The starting design is an antibody Fv that sits against a mostly helical face of its target, a CHC2 zinc finger from Clostridiaceae. All structures and effects described here come from computational prediction, not measurement.

Target: MNIFQIVKENVTARQAAEQYGLKVSKNGMVCCHFHDDRHPSMKVDKGFCCFACGAKGEVITFVADFLHLAPLEAAKKLAEDFRIPIITDSSKKRNISKKKEKPKRTLY

Starting design: VH: EVQLLESGGGLVQPGGSLRLTCATSGFTFSKSSMSWVRQAPGKGLEWVSSYNGYKGTTYYADSVKGRFTISRDNSKSTLSLHMNSLRAEDSALYFCAKDLYVGGIGRGMDSWGQGTLVTVSS VL: DIQMTQSPSTLSASVGDRVTITCRASQSVETYLAWYQQKPGKAPKLLIYTASNLQSGVPSRFSGSGSGTEFTLTISSLQPDDFATYYCQHTFTDSLTFGQGTKVEIK

Predicted complex (target, then binder):
């Protein structure tokens, strides 16, 4: 399973929005950064969708555009920030269960 | 309206140097990612270098690493490509291009200049 | 670096034909692939971004599909204006490599 699949299965756009400091309403609404938006018009749940401009996608695309990163870099950042265990070429050195990572964040 | 205009191309000997400049207008230059893309006569497009305007980081194709340097001047809204140790295979039409900034839907180069020709000839 | 390989290299077609061009990546680029059109003596023009999204002002006869390592650009009914060279490009990493191009010629 590649890093993209793992991140999409373990992190929601809502979790990412909260992690990176966006003001998310109780109903999961944020101000859209894809158009000049002074009122929350973008729903974030597992993915995102802006009701005003139609921008939509999954959590990695959301973070890539919000943080201005290449998609691969956004996936890596999400994996790091949410402490998602990813098998790497160096895993034989850190292998097995020696990582001391906190559980990933959860949302109610 | 987005406008990109390259300049600084010309004839140069192998081992020589050139500086290409891309003059820009019609968008927020300081927050844009931009690229140089070249095309040898009768050949396809080859990505050369990019400047990530948000991170301030630079990226290079392996064929030009260590020889070319991309830079920008926010006060003049210009992107530059400093080319050193030029080789015959660097001969091409050099385009500057602006990456598409459409949030969440990915990226592509949505605006291009007309190109400036670089000829490296012995 | 991720290598992009297009097929065919050259394609002969008539007005009205359905044309399909394939792009293969050396590793998964998910959906982060763009398609460009270039006519002789002109700069490239963005057609499709993120595999399937039509750029503004591009005719609806153009469509893109695919994910992972295999992508297609389709022209549903070829028009005279569509005789050009087409390039794919991944935008998955900060190394933005292009395919080698596919020339669509009049039969």
């Amino acid at each position: 399973m590649n890093i993209f699949q793992i991140v999409k299965e373990n992190v929601t756009a809502r979790q990412a929005a909260e992690q990176y400091g966006l003001k998310v309403s109780k109903n999961g609404m944020v101000c859209c950064h894809f158009h000049d938006d002074r009122h929350p018009s973008m729903k974030v749940d597992k993915g995102f969708c802006c009701f005003a401009c139609g921008a939509k996608g999954e959590v990695i695309t959301f973070v890539a555009d919000f943080l201005h990163l290449a998609p691969l870099e956004a996936a890596k950042k999400l994996a790091e920030d949410f402490r998602i265990p990813i098998i790497t070429d160096s895993s034989k050195k850190r292998n097995i269960s020696k990582k001391k990572e906190k559980p990933k964040r959860t949302l109610y | 309206e987005v406008q990109l205009l390259e300049s600084g191309g010309g004839l140069v000997q192998p081992g020589g140097s050139l500086r290409l400049t891309c003059a820009t207008s019609g968008f927020t230059f300081s927050k844009s990612s931009m690229s140089w893309v070249r095309q040898a006569p009768g050949k396809g497009l080859e990505w050369v270098s990019s400047y990530n305007g948000y991170k301030g980081t630079t990226y290079y194709a392996d064929s030009v690493k260590g020889r070319f340097t991309i830079s920008r001047d926010n006060s003049k809204s210009t992107l530059s490509l400093h080319m050193n140790s030029l080789r015959a295979e660097d001969s091409a039409l050099y385009f500057c291009a602006k990456d598409l900034y459409v949030g969440g839907i990915g990226r592509g180069m949505d605006s291009w200049g007309q190109g400036t020709l670089v000829t490296v000839s012995s | 670096d991720i290598q992009m390989t297009q097929s065919p290299s050259t394609l002969s077609a008539s007005v009205g034909d359905r044309v399909t061009i394939t792009c293969r990546a050396s590793q998964s680029v998910e959906t982060y692939l763009a398609w460009y059109q270039q006519k002789p003596g002109k700069a490239p023009k963005l057609l499709i971004y993120t595999a399937s999204n039509l750029q503004s002002g591009v005719p609806s006869r153009f469509s893109g599909s695919g994910s992972g390592t295999e992508f297609t650009l389709t022209i549903s009914s070829l028009q005279p204006d569509d005789f050009a060279t087409y390039y794919c490009q991944h935008t998955f990493t900060d190394s933005l490599t292009f395919g080698q191009g596919t020339k669509v010629e009049i039969k």

Binder residues carry H: or L: for the heavy or light chain, each numbered sequentially, and target residues have no prefix. The heavy-chain loops gather around Asp65, His68 and Leu69, while the light chain covers a hydrophobic patch formed by Phe4, Pro71 and Leu72.

The first trial combines H:G103M, H:G104D and L:F92L. H:Gly103 grazes Phe34 and Asp65, the backbone of H:Gly104 hydrogen-bonds to Asp65, and L:Phe92 covers the hydrophobic patch. Modelled with the target, the variant is seemingly no different as a binder, so the start remains the running best. The bond to Asp65 is lost, but H:Ile105 now rests against that residue. L:Leu92 keeps Phe4 and a backbone hydrogen bond with Leu72, suggesting that the ring is dispensable.

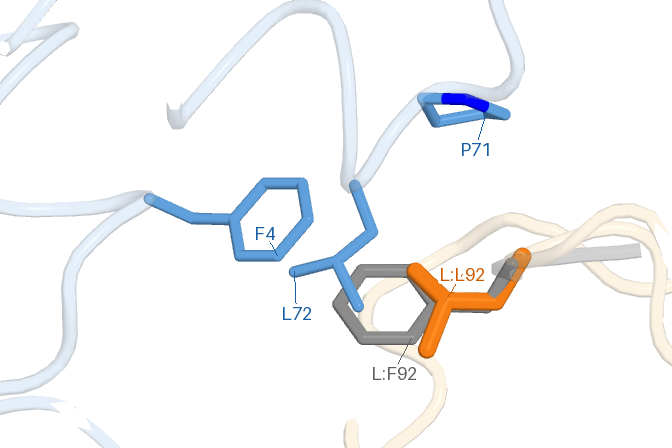
L:F92L beside Phe4, Pro71 and Leu72, with the old side chain gray, the new one orange and target residues blue. Throughout, dashed lines are the polar contacts of just the one model drawn; the text follows the consensus of the predictions, so the two can differ.

Next come H:G104R, at the glycine bonded to Asp65, and L:E30D, which shortens a glutamate that bonds to Asn2 and lies against Phe4. Predicted binding worsens. No reliable pose emerges, though aspartate may lack the reach of glutamate.

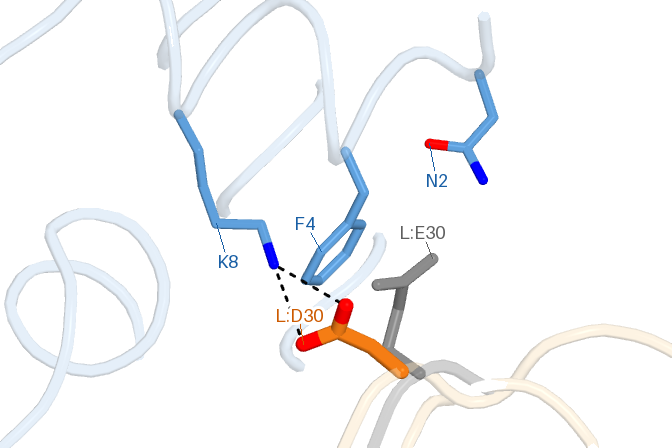
L:E30D with Asn2, Phe4 and Lys8.

H:Y101Q and L:Y32R replace two tyrosines. The first leans on His68, and the second touches Phe4 and Pro71 and hydrogen-bonds to Glu58 and Thr61. The computed result is a large loss in affinity, with the binder's placement uncertain. Flexible polar side chains probably substitute poorly for these rings.

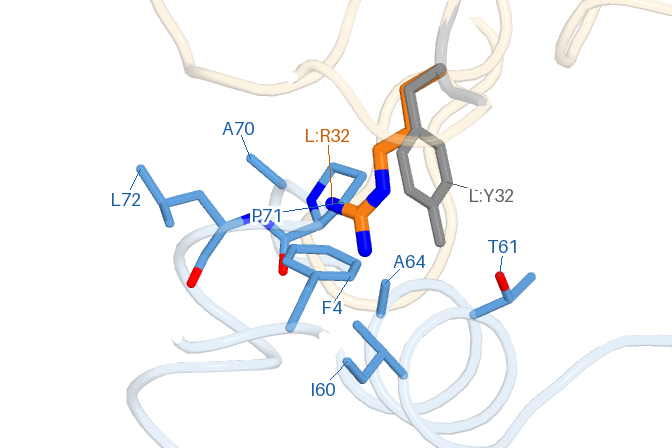
L:Y32R laid onto the earlier pose, near Phe4, Thr61 and Pro71.

H:Y54R, H:G104S and H:G106N alter a tyrosine resting on His68, the glycine bonded to Asp65 and a glycine with no steady contact. Under these changes, the interface is expected to become much weaker. The model settles on no pose, leaving the cause unresolved.

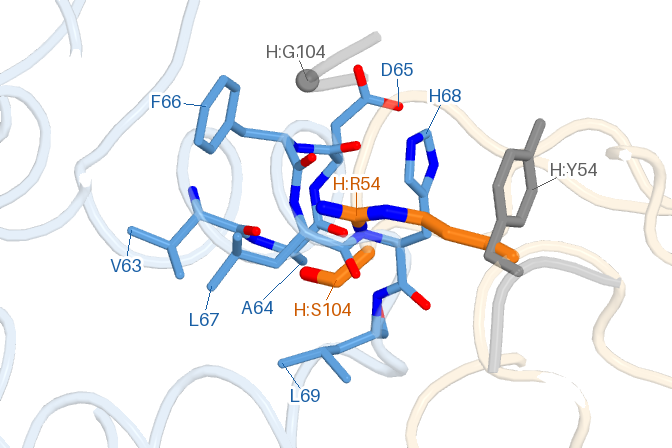
H:G104S and H:Y54R laid onto the earlier pose, near Asp65, His68 and Leu69.

L:S28Y and L:E30W put aromatics in place of an unengaged serine and the glutamate beside Asn2 and Phe4. The modelled variant is seemingly a weaker binder. Its pose is uncertain, but this edge of the site may prefer an acid to bulky rings.

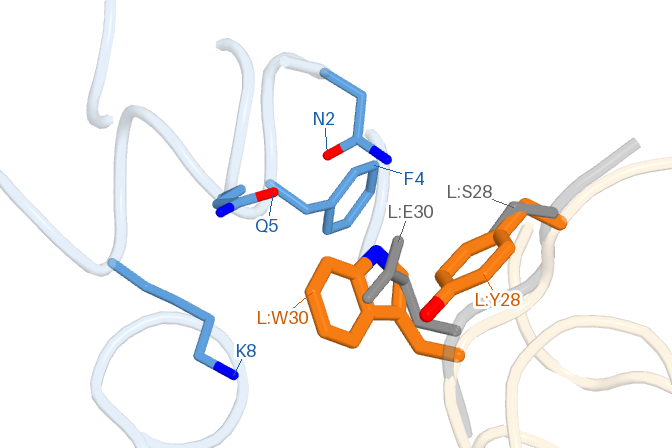
L:E30W and L:S28Y with Asn2, Phe4, Gln5 and Lys8.

H:G103Q, L:F92D and L:D94Q change the glycine grazing Phe34, the phenylalanine on the hydrophobic patch and an aspartate close to the like-charged Glu73. Predicted binding worsens sharply, and no dependable pose is found. The cost of burying a carboxylate against Phe4 and Leu72 plausibly outweighs any relief of repulsion.

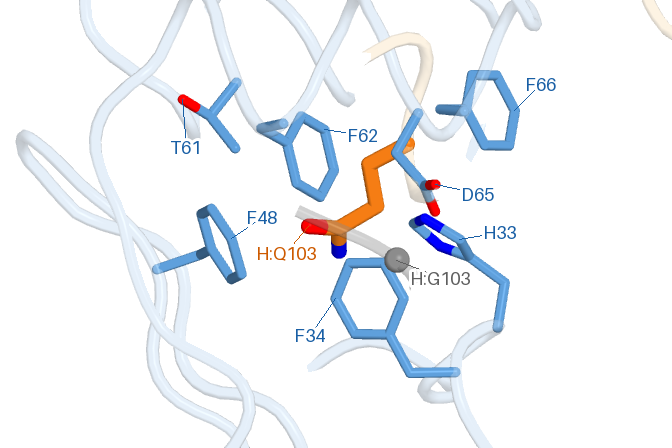
H:G103Q laid onto the earlier pose, near Phe34, Phe48 and Asp65.

L:S28E, L:F92V and L:T93S act on the free serine, the same phenylalanine and a threonine touching Leu72. The calculation gives a gain in affinity, and this becomes the running best. L:Glu28 lies against Phe4 and takes over the hydrogen bond to Asn2, while L:Glu30 forms a salt bridge with Lys8. L:Val92 retains Phe4 and the backbone bond with Leu72, and L:Ser93 only brushes Ala70. The paired acids probably help by satisfying both polar neighbours of Phe4.

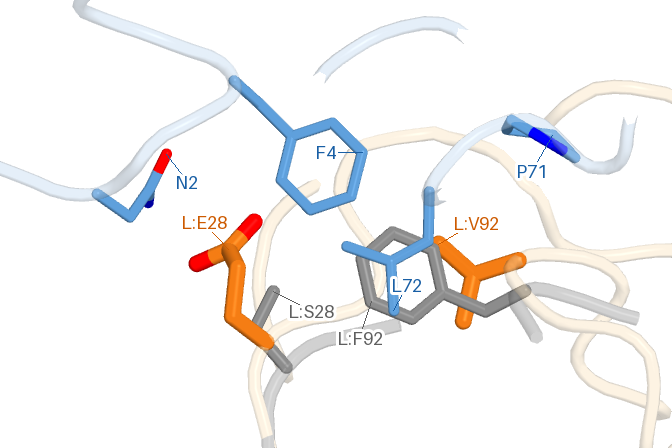
L:F92V and L:S28E with Asn2, Phe4, Pro71 and Leu72.

L:E28T, L:N53W and L:V92W replace the new partner of Asn2, an asparagine without steady contact and the valine on Phe4. The interface is predicted to become much weaker. With no trustworthy pose, one can only suspect that threonine is too short or tryptophan too large.

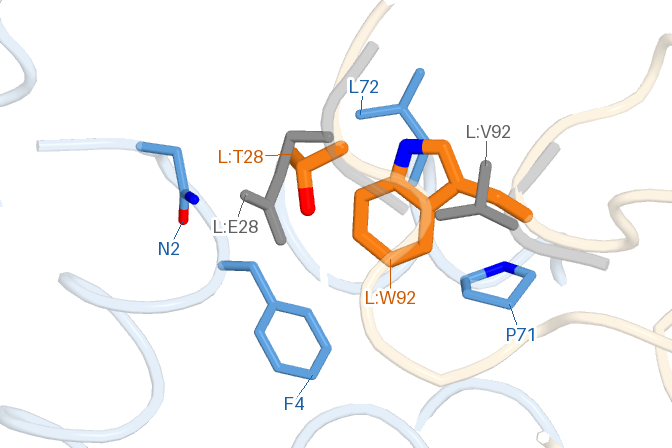
L:V92W and L:E28T with Asn2, Phe4, Pro71 and Leu72.

H:Y101D removes a ring that now rests on Phe34, and L:V92P alters the valine bonded to Leu72. The modelled variant appears a far weaker binder and has no clear placement. Proline lacks an amide hydrogen and restricts the backbone, which could disturb that bond, and aspartate is an unlikely partner for Phe34.

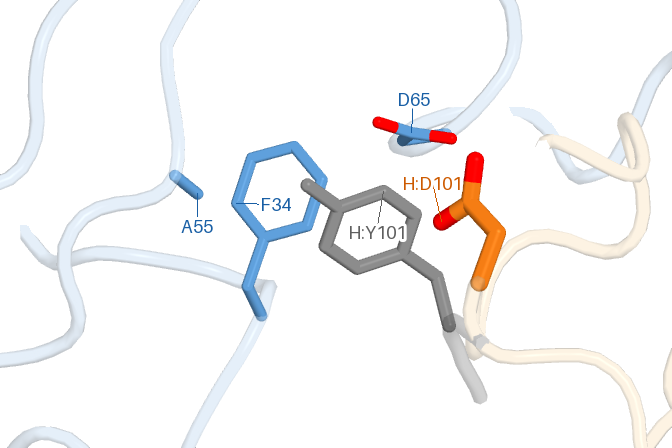
H:Y101D laid onto the earlier pose, near Phe34, Ala55 and Asp65.

H:K55R changes a lysine lying on His68 and Leu69, and H:G103M a glycine that now has no steady contact. Predicted binding improves, and both are carried forward. In a shifted pose, H:Arg55 adds a hydrogen bond to the backbone of Leu67, and H:Met103 packs against Phe34 and Ala55. The methionine barely reached the target in the first trial, so its value seems to depend on the surrounding residues and pose.

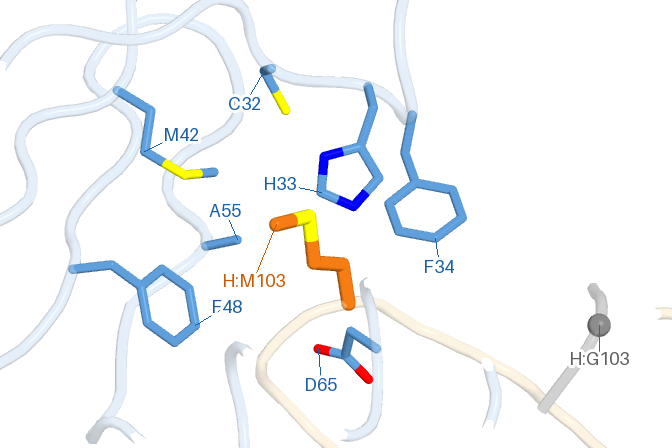
H:G103M near Phe34, Phe48 and Ala55, with the old binder laid onto the new pose.

H:G53P, L:V29I and L:S95Y all alter residues without steady target contact. The computed result is a gain in affinity, giving a new running best. The new residues stay clear of the target too, but H:Met103 reaches Thr61, L:Asp94 eases away from Glu73, and H:Asn52 loses a hydrogen bond to the backbone of His68. The benefit may come indirectly, through loop shape.

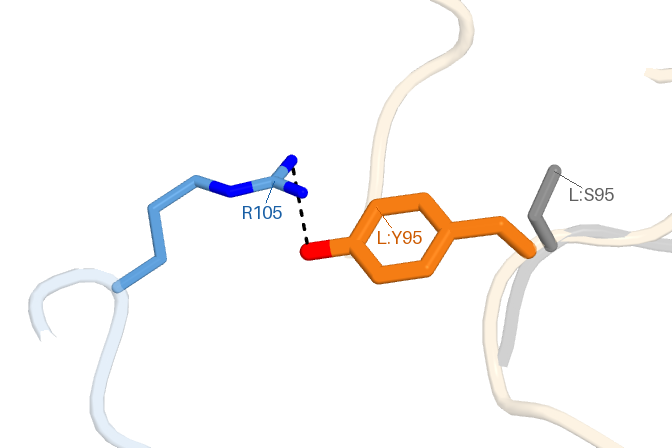
L:S95Y near the target's Arg105, with the old binder laid onto the new pose.

H:M103G strips the side chain now nestled among Phe34, Phe48, Ala55, Lys56 and Thr61. With it come L:E28S, at the partner of Asn2 and Phe4, and L:D94N, at a residue skimming Ala70 and Glu73. The interface is expected to become weaker. As the pose shifts, L:Asn94, H:Asn52 and L:Tyr32 gain hydrogen bonds, but H:Gly103 has no steady contact, H:Ile105 leaves Thr61 and Pro71, and L:Ser28 only touches Asn2. The added bonds apparently cannot repay these losses.

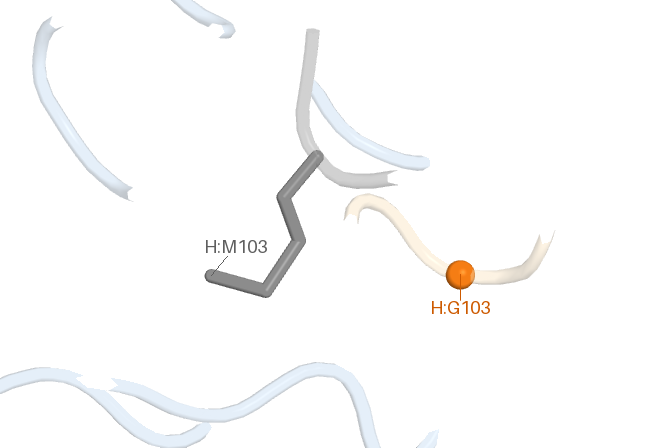
H:M103G with the old binder laid onto the new pose and no target residue close enough to draw.

H:T57V and L:Y95T change two residues that stand off the target. The modelled variant is seemingly a weaker binder. Neither replacement makes steady contact, yet H:Met103 loses Phe48 and Thr61, H:Ile105 loses Pro71, and L:Asp94 again approaches Glu73. The tyrosine may have been bracing the loops.

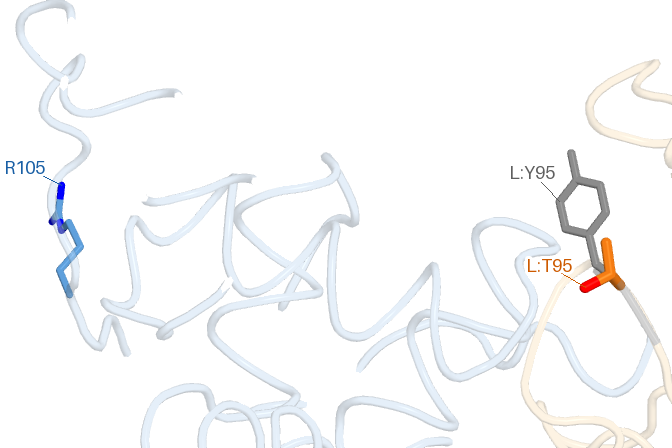
L:Y95T with the target's Arg105.

H:N52S shortens an asparagine that barely meets His68, and L:Y95S again replaces the non-contacting tyrosine. Predicted binding worsens greatly. The serines add no contact, and the pose moves: H:Arg55 slips off His68 and Leu69, H:Met103 leaves Phe48, and the repulsion at Glu73 returns. This fits a supporting role for L:Tyr95, though no trial changes it alone.

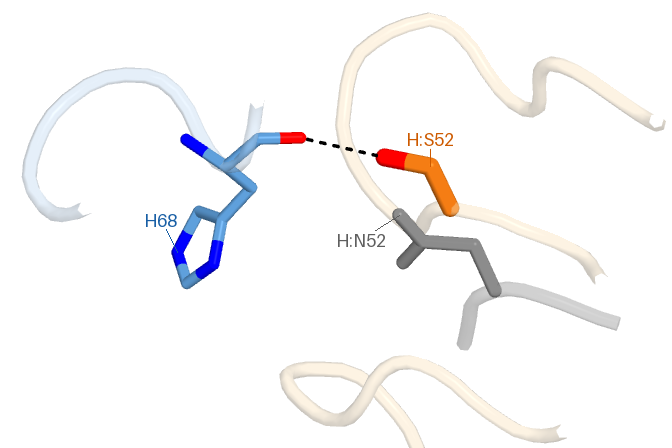
H:N52S with His68.

H:Y54Q, H:G106M and L:D94L replace the tyrosine on His68, an unengaged glycine and the aspartate skimming Ala70 and Glu73. The calculation shows a gain in affinity, and the changes are kept. The pose shifts, and L:Leu94 packs against Ala70 and Glu73, its backbone hydrogen-bonding to the latter. H:Gln54 keeps His68 and H:Met106 makes no steady contact, while H:Arg55 gives up Leu69 and H:Met103 gives up Lys56. Trading a like charge for nonpolar packing is the likeliest benefit.

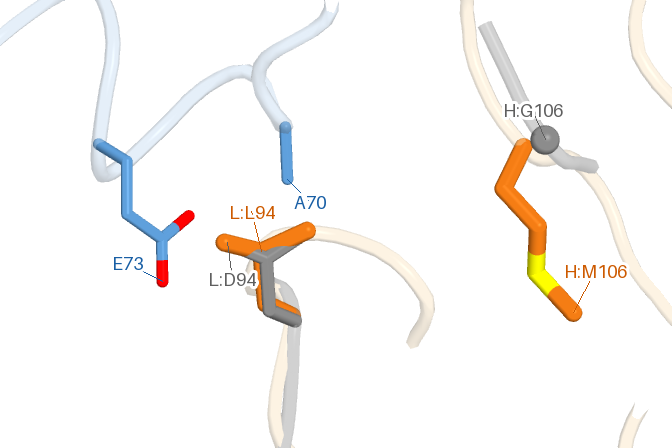
L:D94L and H:G106M with Ala70 and Glu73, the old binder laid onto the new pose.

This variant is the overall best, with a confidently modelled interface and far better predicted binding than the start.

Final design: VH: EVQLLESGGGLVQPGGSLRLTCATSGFTFSKSSMSWVRQAPGKGLEWVSSYNPQRGTTYYADSVKGRFTISRDNSKSTLSLHMNSLRAEDSALYFCAKDLYVMGIMRGMDSWGQGTLVTVSS VL: DIQMTQSPSTLSASVGDRVTITCRASQEIETYLAWYQQKPGKAPKLLIYTASNLQSGVPSRFSGSGSGTEFTLTISSLQPDDFATYYCQHTVSLYLTFGQGTKVEIK

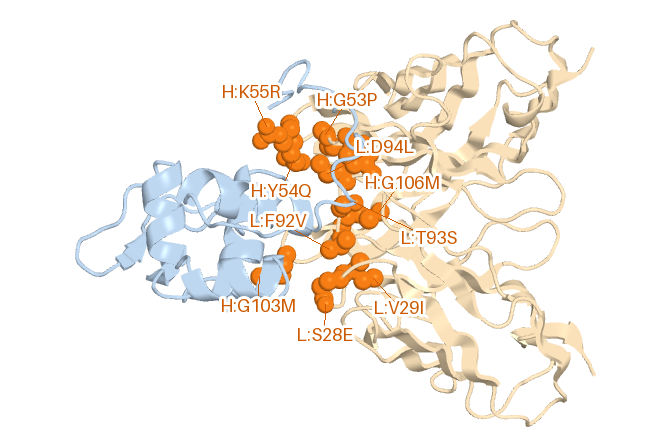
The final complex, with the target pale blue, the binder pale orange and side chains that differ from the start as orange spheres.

The predictions favor nonpolar packing bordered by well-placed polar groups. Around Phe4, Pro71 and Leu72, they favor L:Tyr32, a modest hydrophobic residue at L:92 that preserves the backbone bond with Leu72, and glutamates at L:28 and L:30 for Asn2 and Lys8. Leucine at L:94 suits Ala70 and Glu73. In the heavy chain, H:Met103 covers Phe34, Phe48 and Ala55, H:Ile105 lies on Thr61, Ala64 and Pro71, and H:Gln54 and H:Arg55 meet His68, the arginine also bonding to the backbone of Leu67.

Because changes always came in groups, individual verdicts remain inferences. With that caution, the predictions disfavor aspartate, proline or tryptophan at L:92, shortened or aromatic replacements for the two glutamates, and an acid beside Glu73. They also argue against giving up L:Tyr32, H:Tyr101 or L:Tyr95, the last of which seems to matter without steadily touching the target.